Q: The target is a Topoisomerase 6 subunit A/Spo11 TOPRIM domain-containing protein from the TACK group: MSLPVVILTDGDVYGEHIAMVIKSGSANAAHLRELTVPDAKWVGVWATDIEKYKLPTIPMTESDIKRCHDLKKDPRYQDGIWKKELEVFLKIKRKAELEAFSKYGLTNITDKYLPQKLELAKSL

The starting nanobody, numbered sequentially, is: EVQLVESGGGVVQPGGSLRLSCAASGFGFIILNQYWYRQAAGIERELIARITMDGSTEYVDSVKGRFTISRDNSENTMYLQMNSLRAEDTGLYYCAAPVYHPGLNFIALYWGQGTLVTVSS

Co-folded model of the target and the binder:
């Protein structure tokens, strides 16, 4: 299994952090790095995907907003997609949960969103 | 952890048939769509067939009418029936599947190790 792992999470700050932890480990990543998947690629659900794909959303909670601000202090979130997506979450104050997709049809995730993101993942 | 294992590859003459299997091991997950890719020497891996959770199928033109993808959700196994094989079908065949992990609430794409198909006379 030498092929890269592609990860899709909830489109919220907690989902973004799940992807970060899978890729880099916890705050103690230095001694647990062997237990992470450094080649993993987080492909969604991105905050930037919400408007692009017209995803169903709900408002962020106070806890979500606080979590975004807490993560902005984390060294891993200082550049790239990790910083970008946090900032977009704070701008739009909306989140997209994977379970909300199932209410409006798993086919939207499985037949439209996922195939597009899988082709993006092929360029890794 | 989920592991996908392909089997059924081998050497076959042009016009022959092979049936590939992709079995998923593990518990506590839901396999979403399932895919077959192939990689011939010197070219990028290409998607050749897809089957959705509800059984809808799609194929690239080069295999349409010759290959049939199917899935057995009770066995967590996907199949690729390959008929009328040609030399250009030679390559390493990979299965891939996005898998939902409800316990941690994420989807991960898993790949098998590949199974070699050689079509030669």
């Amino acid at each position: 299994m030498s092929l890269p792992v592609v990860i899709l999470t909830d489109g919220d700050v907690y989902g973004e952090h799940i992807a970060m932890v899978i890729k880099s480990g916890s705050a103690n990543a230095a001694h647990l790095r062997e237990l992470t998947v450094p080649d993993a690629k987080w492909v969604g659900v991105w905050a930037t995907d919400i408007e692009k794909y017209k995803l169903p959303t709900i408002p962020m909670t106070e806890s979500d907003i606080k979590r975004c601000h807490d993560l902005k202090k984390d060294p891993r979130y200082q550049d790239g997609i990790w910083k970008k997506e946090l900032e977009v979450f704070l701008k739009i104050k909306r989140k997209a949960e994977l379970e909300a997709f199932s209410k409006y049809g798993l086919t939207n995730i499985t037949d439209k969103y996922l195939p597009q993101k899988l082709e993006l993942a092929k360029s890794l | 952890e989920v592991q996908l294992v392909e089997s059924g590859g081998g050497v076959v003459q042009p016009g022959g048939s092979l049936r590939l299997s992709c079995a998923a091991s593990g518990f506590g997950f839901i396999i979403l769509n399932q895919y077959w890719y192939r990689q011939a020497a010197g070219i990028e891996r290409e998607l050749i067939a897809r089957i959705t959770m509800d059984g809808s199928t799609e194929y690239v033109d080069s295999v349409k009418g010759r290959f049939t993808i199917s899935r057995d959700n009770s066995e967590n196994t996907m199949y690729l029936q390959m008929n009328s094989l040609r030399a250009e079908d030679t390559g390493l065949y990979y299965c891939a599947a996005p898998v939902y992990h409800p316990g941690l609430n994420f989807i991960a794409l898993y790949w098998g190790q590949g199974t070699l198909v050689t079509v030669s006379s």

A: Every structure and binding outcome here comes from prediction, not measurement.

Q: The first design changes binder Asn33 to Ile and Ile107 to Met. Asn33 grazes target Thr110 and Asp111; Ile107 pairs backbones with target Leu8 and packs against Leu8 and Leu98. Does binding get worse or better?

A: Worse, most likely, so the starting design stays. No reliable pose emerges to explain why.

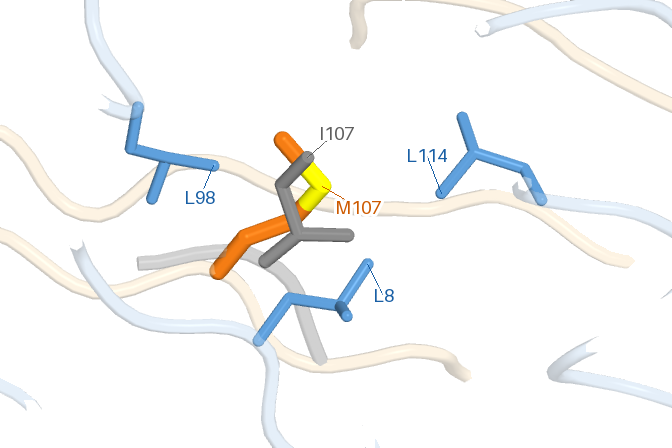
Ile107 to Met, old side chain gray and new orange, with target Leu8, Leu98 and Leu114 in blue. In every panel, a dashed line is a polar contact in that particular model; a bond that most other predictions lack is treated as absent in the text.

Q: Next come Asn33 to Gln, Phe106 to Val and Ala108 to Leu. In CDR3, Phe106 touches target Ile7, Thr9 and Ile22, while Ala108 skims Val5, Val6 and Ile7. Which way does predicted affinity move?

A: Upward, making this the running best. Gln33 touches target Thr110 and hydrogen-bonds to Asp111, Val106 keeps only Thr9, and Leu108 rests on Val5 and Ile7. The added contacts may outweigh those lost, though no mutation earns individual credit.

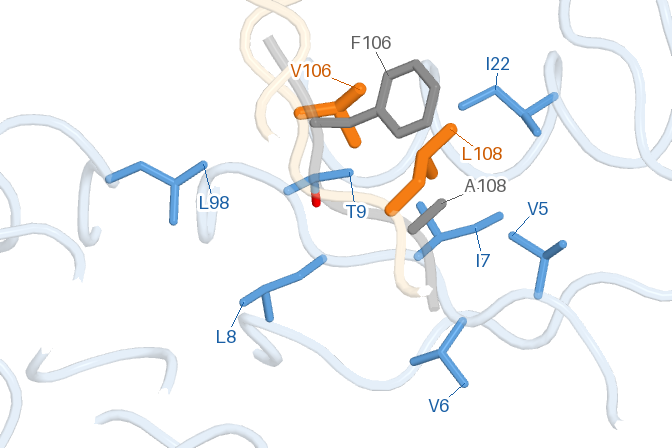
Phe106 to Val and Ala108 to Leu, with target Val5, Ile7 and Thr9.

Q: Are Arg50 to His, Asn105 to Tyr and Val106 to Ser likely to hurt? Arg50, in CDR2, hydrogen-bonds to the backbone of target Asp111, Asn105 bonds to Asp10, and Val106 touches Thr9.

A: Yes, they likely hurt. The binder has no dependable placement, perhaps because those hydrogen bonds are disturbed.

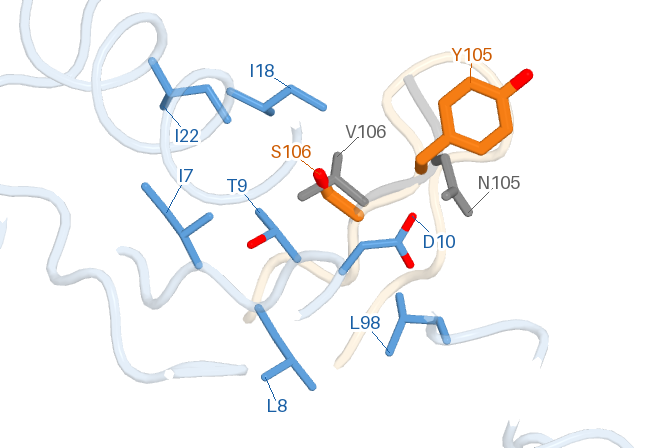
Val106 to Ser and Asn105 to Tyr, with target Thr9 and Asp10.

Q: Take Leu32 to Val, Leu108 to Val and Tyr110 to Ile. Binder Leu32 meets target Leu106 and Thr110, Leu108 covers Val5 and Ile7, and Tyr110 brushes Val5 and Leu35. Does this strengthen or weaken the complex?

A: It is predicted to weaken it. The pose is too uncertain to reveal a cause.

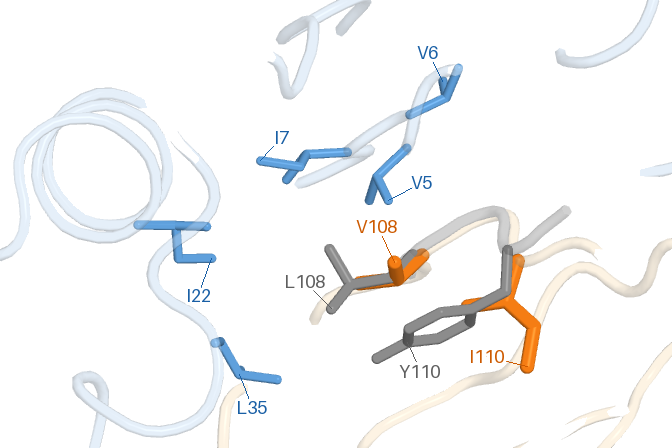
Leu108 to Val and Tyr110 to Ile, with target Val5, Ile7 and Leu35.

Q: Now Gln33 to His, Tyr100 to Ile and Leu104 to Ser. Gln33 contacts target Thr110 and Asp111, Tyr100 target Leu106, and Leu104 target Leu32 and Leu35. Is binding up, down or flat?

A: Down, by prediction. His33 hydrogen-bonds to target Thr110 and Asp111, but Ile100 and Ser104 find no steady partners. Lost hydrophobic packing may be the cost.

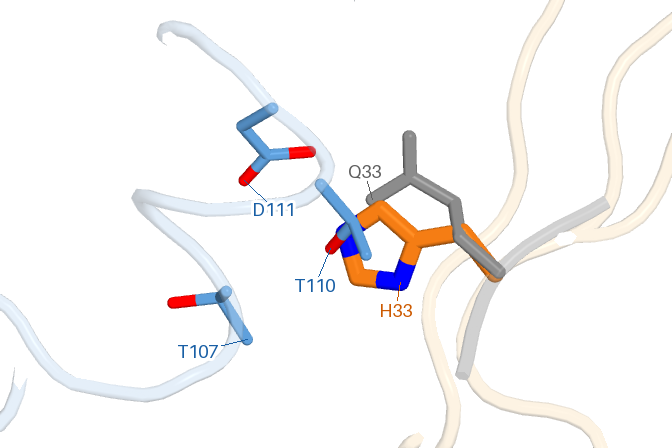
Gln33 to His, with target Thr107, Thr110 and Asp111.

Q: Gln33 still contacts target Thr110 and Asp111, while Glu58 in CDR2 has no regular partner. True or false: Gln33 to Ile with Glu58 to Lys strengthens binding.

A: True, predicted binding improves greatly, giving a new running best. Ile33 packs against target Thr110, and Lys58 forms a salt bridge with Asp111. The binder shifts: its Leu32 disengages, Tyr35 reaches target Pro115 and Leu118, and framework Arg45 leaves Leu3 to pair with Glu119. Better charge matching with this acidic helical surface plausibly helps, though the mutations' effects are not separated.

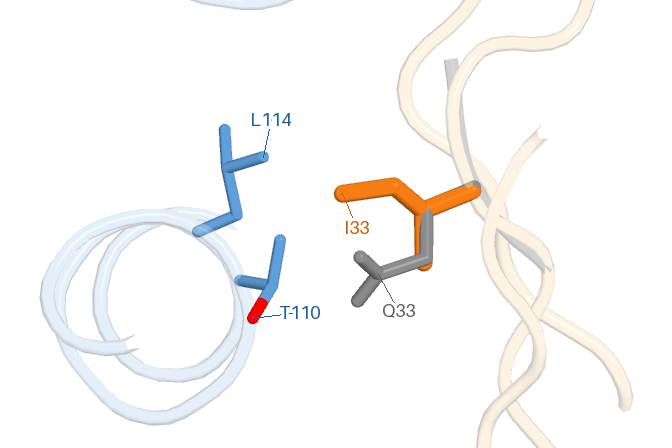
Gln33 to Ile, with target Thr110 and Leu114, the old binder overlaid on the new pose.

Q: Does binding get worse or better with Ala96 to Arg and Tyr100 to Phe? In CDR3, Ala96 sits against target Leu118, and Tyr100 now grazes Leu98.

A: Much worse, most likely, with no trustworthy pose. A long, charged arginine may not fit where alanine meets leucine, but the other mutation could contribute.

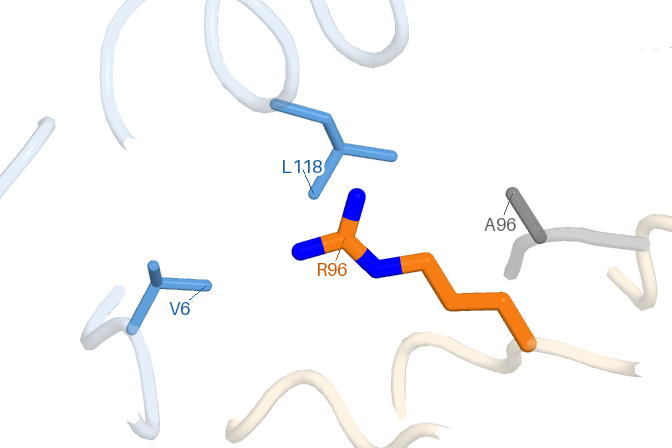
Ala96 to Arg, with target Val6 and Leu118.

Q: Arg50 now forms a salt bridge with target Asp111. Which way does predicted affinity move with Arg50 to Ile alone?

A: Sharply downward. Ile50 makes no lasting contact, the binder moves, and the salt bridges of Lys58 and Arg45 vanish too. Arg50 appears to anchor the pose through a charge pairing that isoleucine cannot supply.

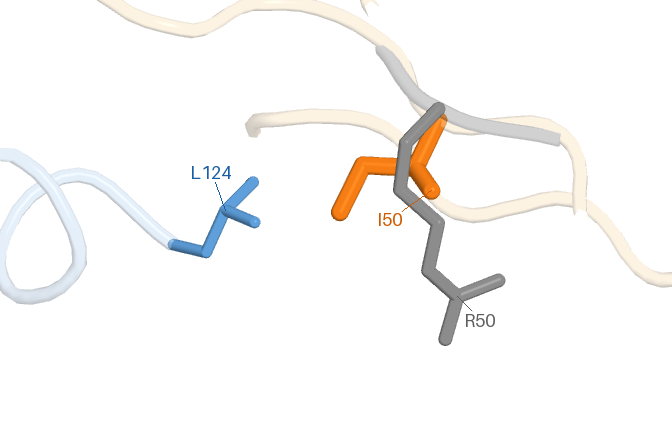
Arg50 to Ile, with target Leu124, the old binder overlaid on the new pose.

Q: Are Leu32 to Val, Tyr35 to Ala and Asp54 to Ser likely to hurt? Binder Leu32 has no steady contact, Asp54 skims target Tyr104, and Tyr35 hydrogen-bonds to the backbone of Thr110 while covering Pro115 and Leu118.

A: Yes, probably badly. The pose changes, Ala35 loses contact, and Val32 and Ser54 merely brush target Leu114 and Asp111, respectively. Losing tyrosine's ring and hydroxyl is a plausible cause, though not isolated.

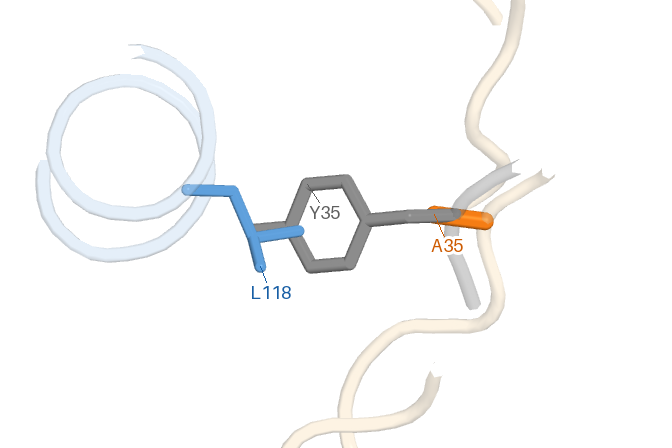
Tyr35 to Ala, with target Leu118, the old binder overlaid on the new pose.

Q: Leu108 lies against target Val5 and Ile7. Does Leu108 to Val alone strengthen or weaken the complex?

A: It strengthens the modelled complex and becomes the running best. Val108 keeps only target Val5, and binder Leu109 stops packing against Val6, so contacts don't explain the gain. Valine's preference for extended backbones may suit pairing with the target's strand.

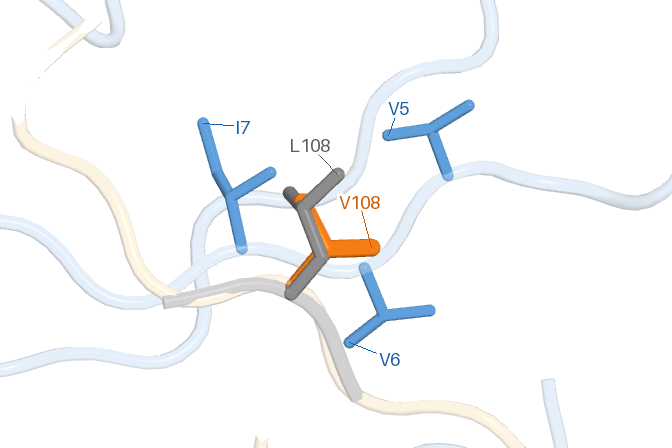
Leu108 to Val, with target Val5, Val6 and Ile7.

Q: Next are Tyr100 to Lys, Ile107 to Leu and Val108 to Ile. Tyr100 touches target Leu98, Ile107 Leu8 and Leu98, and Val108 Val5. Up, down or flat?

A: Flat, as computed, so the running best stands. Lys100 loses contact, but Leu107 and Ile108 keep the same partners, suggesting that similar hydrophobic side chains can substitute here.

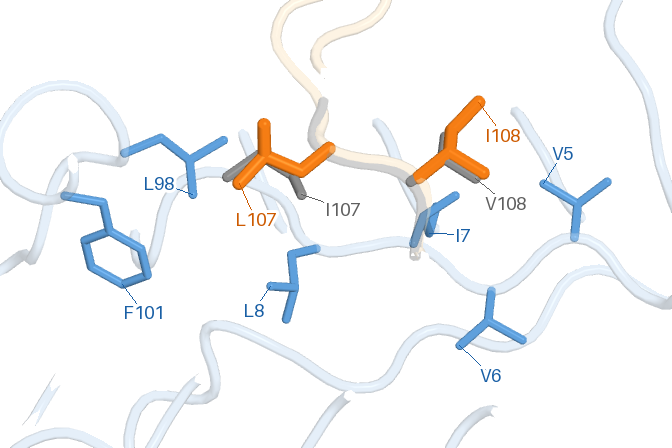
Ile107 to Leu and Val108 to Ile, with target Val5, Leu8 and Leu98.

Q: Lys58 pairs with target Asp111, and Val108 touches Val5. True or false: Lys58 to Tyr with Val108 to Met strengthens binding.

A: False; predicted binding gets far weaker. Tyr58 has no stable partner, Met108 reaches target Ile22, and the shifted binder loses Arg45's bridge to Glu119. The longer methionine may displace CDR3, though this design alone cannot assign blame.

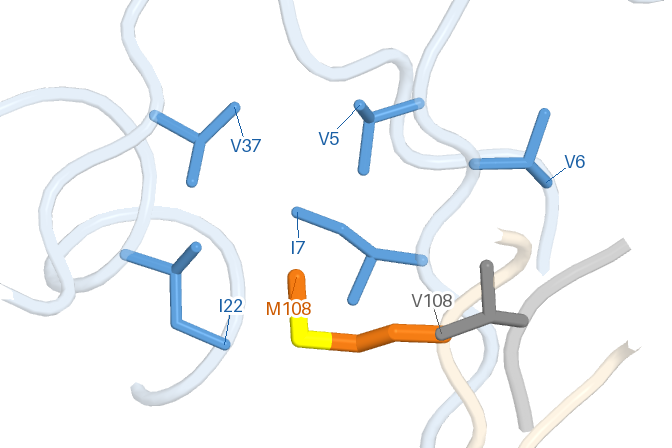
Val108 to Met, with target Val5, Ile7 and Ile22.

Q: Consider Arg50 to His and Leu109 to Glu. Arg50 bridges to target Asp111; Leu109 pairs backbones with Val6 and nestles among Leu8, Lys117, Leu118 and Ala121. Worse or better?

A: Far worse, most likely. His50 hydrogen-bonds to target Asp111 without a salt bridge. Glu109 keeps the backbone bond but places a charge against Val6 and Leu118. Either change could be costly.

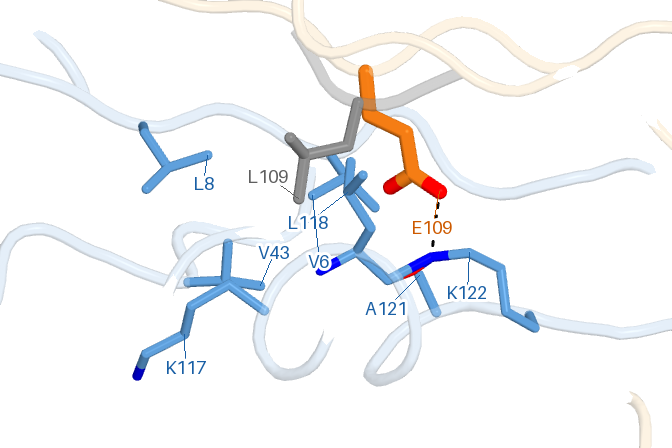
Leu109 to Glu, with target Val6, Leu8 and Leu118.

Q: What about Arg50 to Leu, Met53 to Leu and Tyr110 to Ile? Arg50 holds target Asp111, while Met53 and Tyr110 only graze Tyr104 and Leu118, respectively. Where does predicted affinity go?

A: Steeply downward. In an altered pose, Leu50 hardly reaches target Pro115, and the other two have no consistent contact. This fits the apparent need for Arg50.

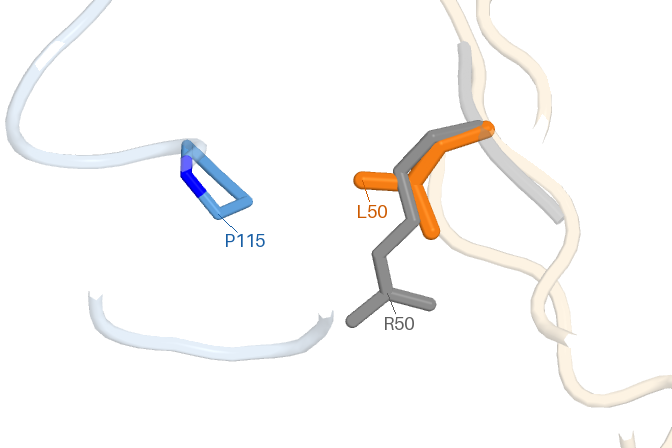
Arg50 to Leu, with target Pro115, the old binder overlaid on the new pose.

Q: Is Lys58 to Tyr with Ile107 to Met likely to hurt? Lys58 bridges to target Asp111, and Ile107 contacts Leu8 and Leu98.

A: No, the interaction probably stays about the same, and the running best remains. Tyr58 loses the bridge, while Met107 preserves the packing and backbone bond. Lys58 thus seems replaceable, which points toward Met108 in the earlier loss with Tyr58.

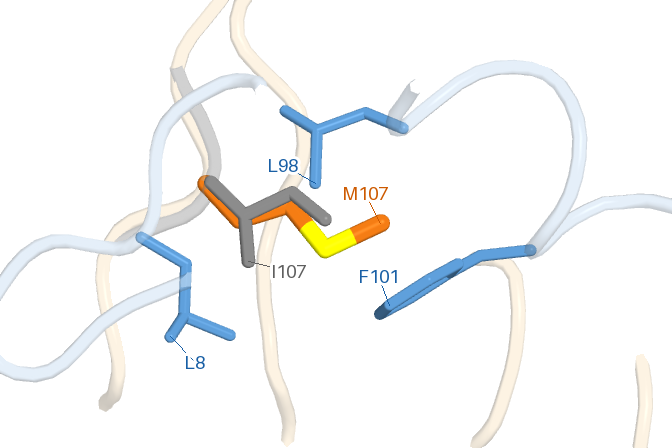
Ile107 to Met, with target Leu8, Leu98 and Phe101.

Q: Which design is best overall?

A: The one carrying Asn33 to Ile, Glu58 to Lys, Phe106 to Val and Ala108 to Val. It has a confidently modelled interface and is predicted to bind far better than the start: EVQLVESGGGVVQPGGSLRLSCAASGFGFIILIQYWYRQAAGIERELIARITMDGSTKYVDSVKGRFTISRDNSENTMYLQMNSLRAEDTGLYYCAAPVYHPGLNVIVLYWGQGTLVTVSS

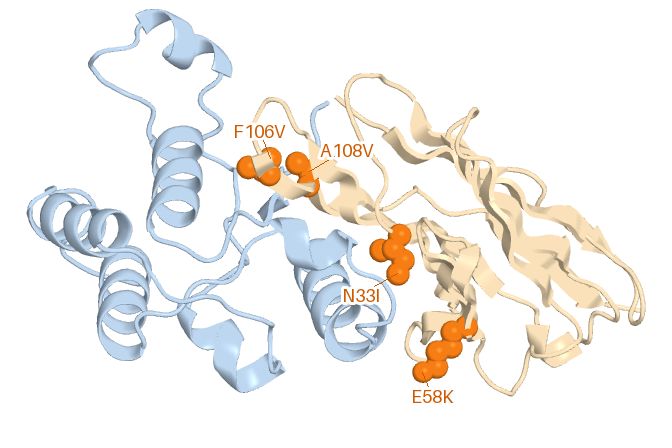
The final complex, target pale blue and binder pale orange, with side chains that differ from the start as orange spheres.

Q: What does this target want from a binder?

A: The predictions favor a CDR3 whose positions 107 and 109 pair backbones with target Leu8 and Val6. Isoleucine, leucine or methionine can serve at 107, valine or isoleucine at 108, and leucine at 109, while Asn105 hydrogen-bonds to target Asp10.

Along the target's helices, they favor binder Arg50 against Asp111, Arg45 against Glu119, Tyr35 over Pro115 and Leu118, and a small Ala96 beside Leu118. Lysine suits position 58, but its salt bridge appears optional.

They argue most directly against replacing Arg50. Designs with several mutations also caution against charge at 109, bulk at 96, methionine at 108 and removing the ring at 35.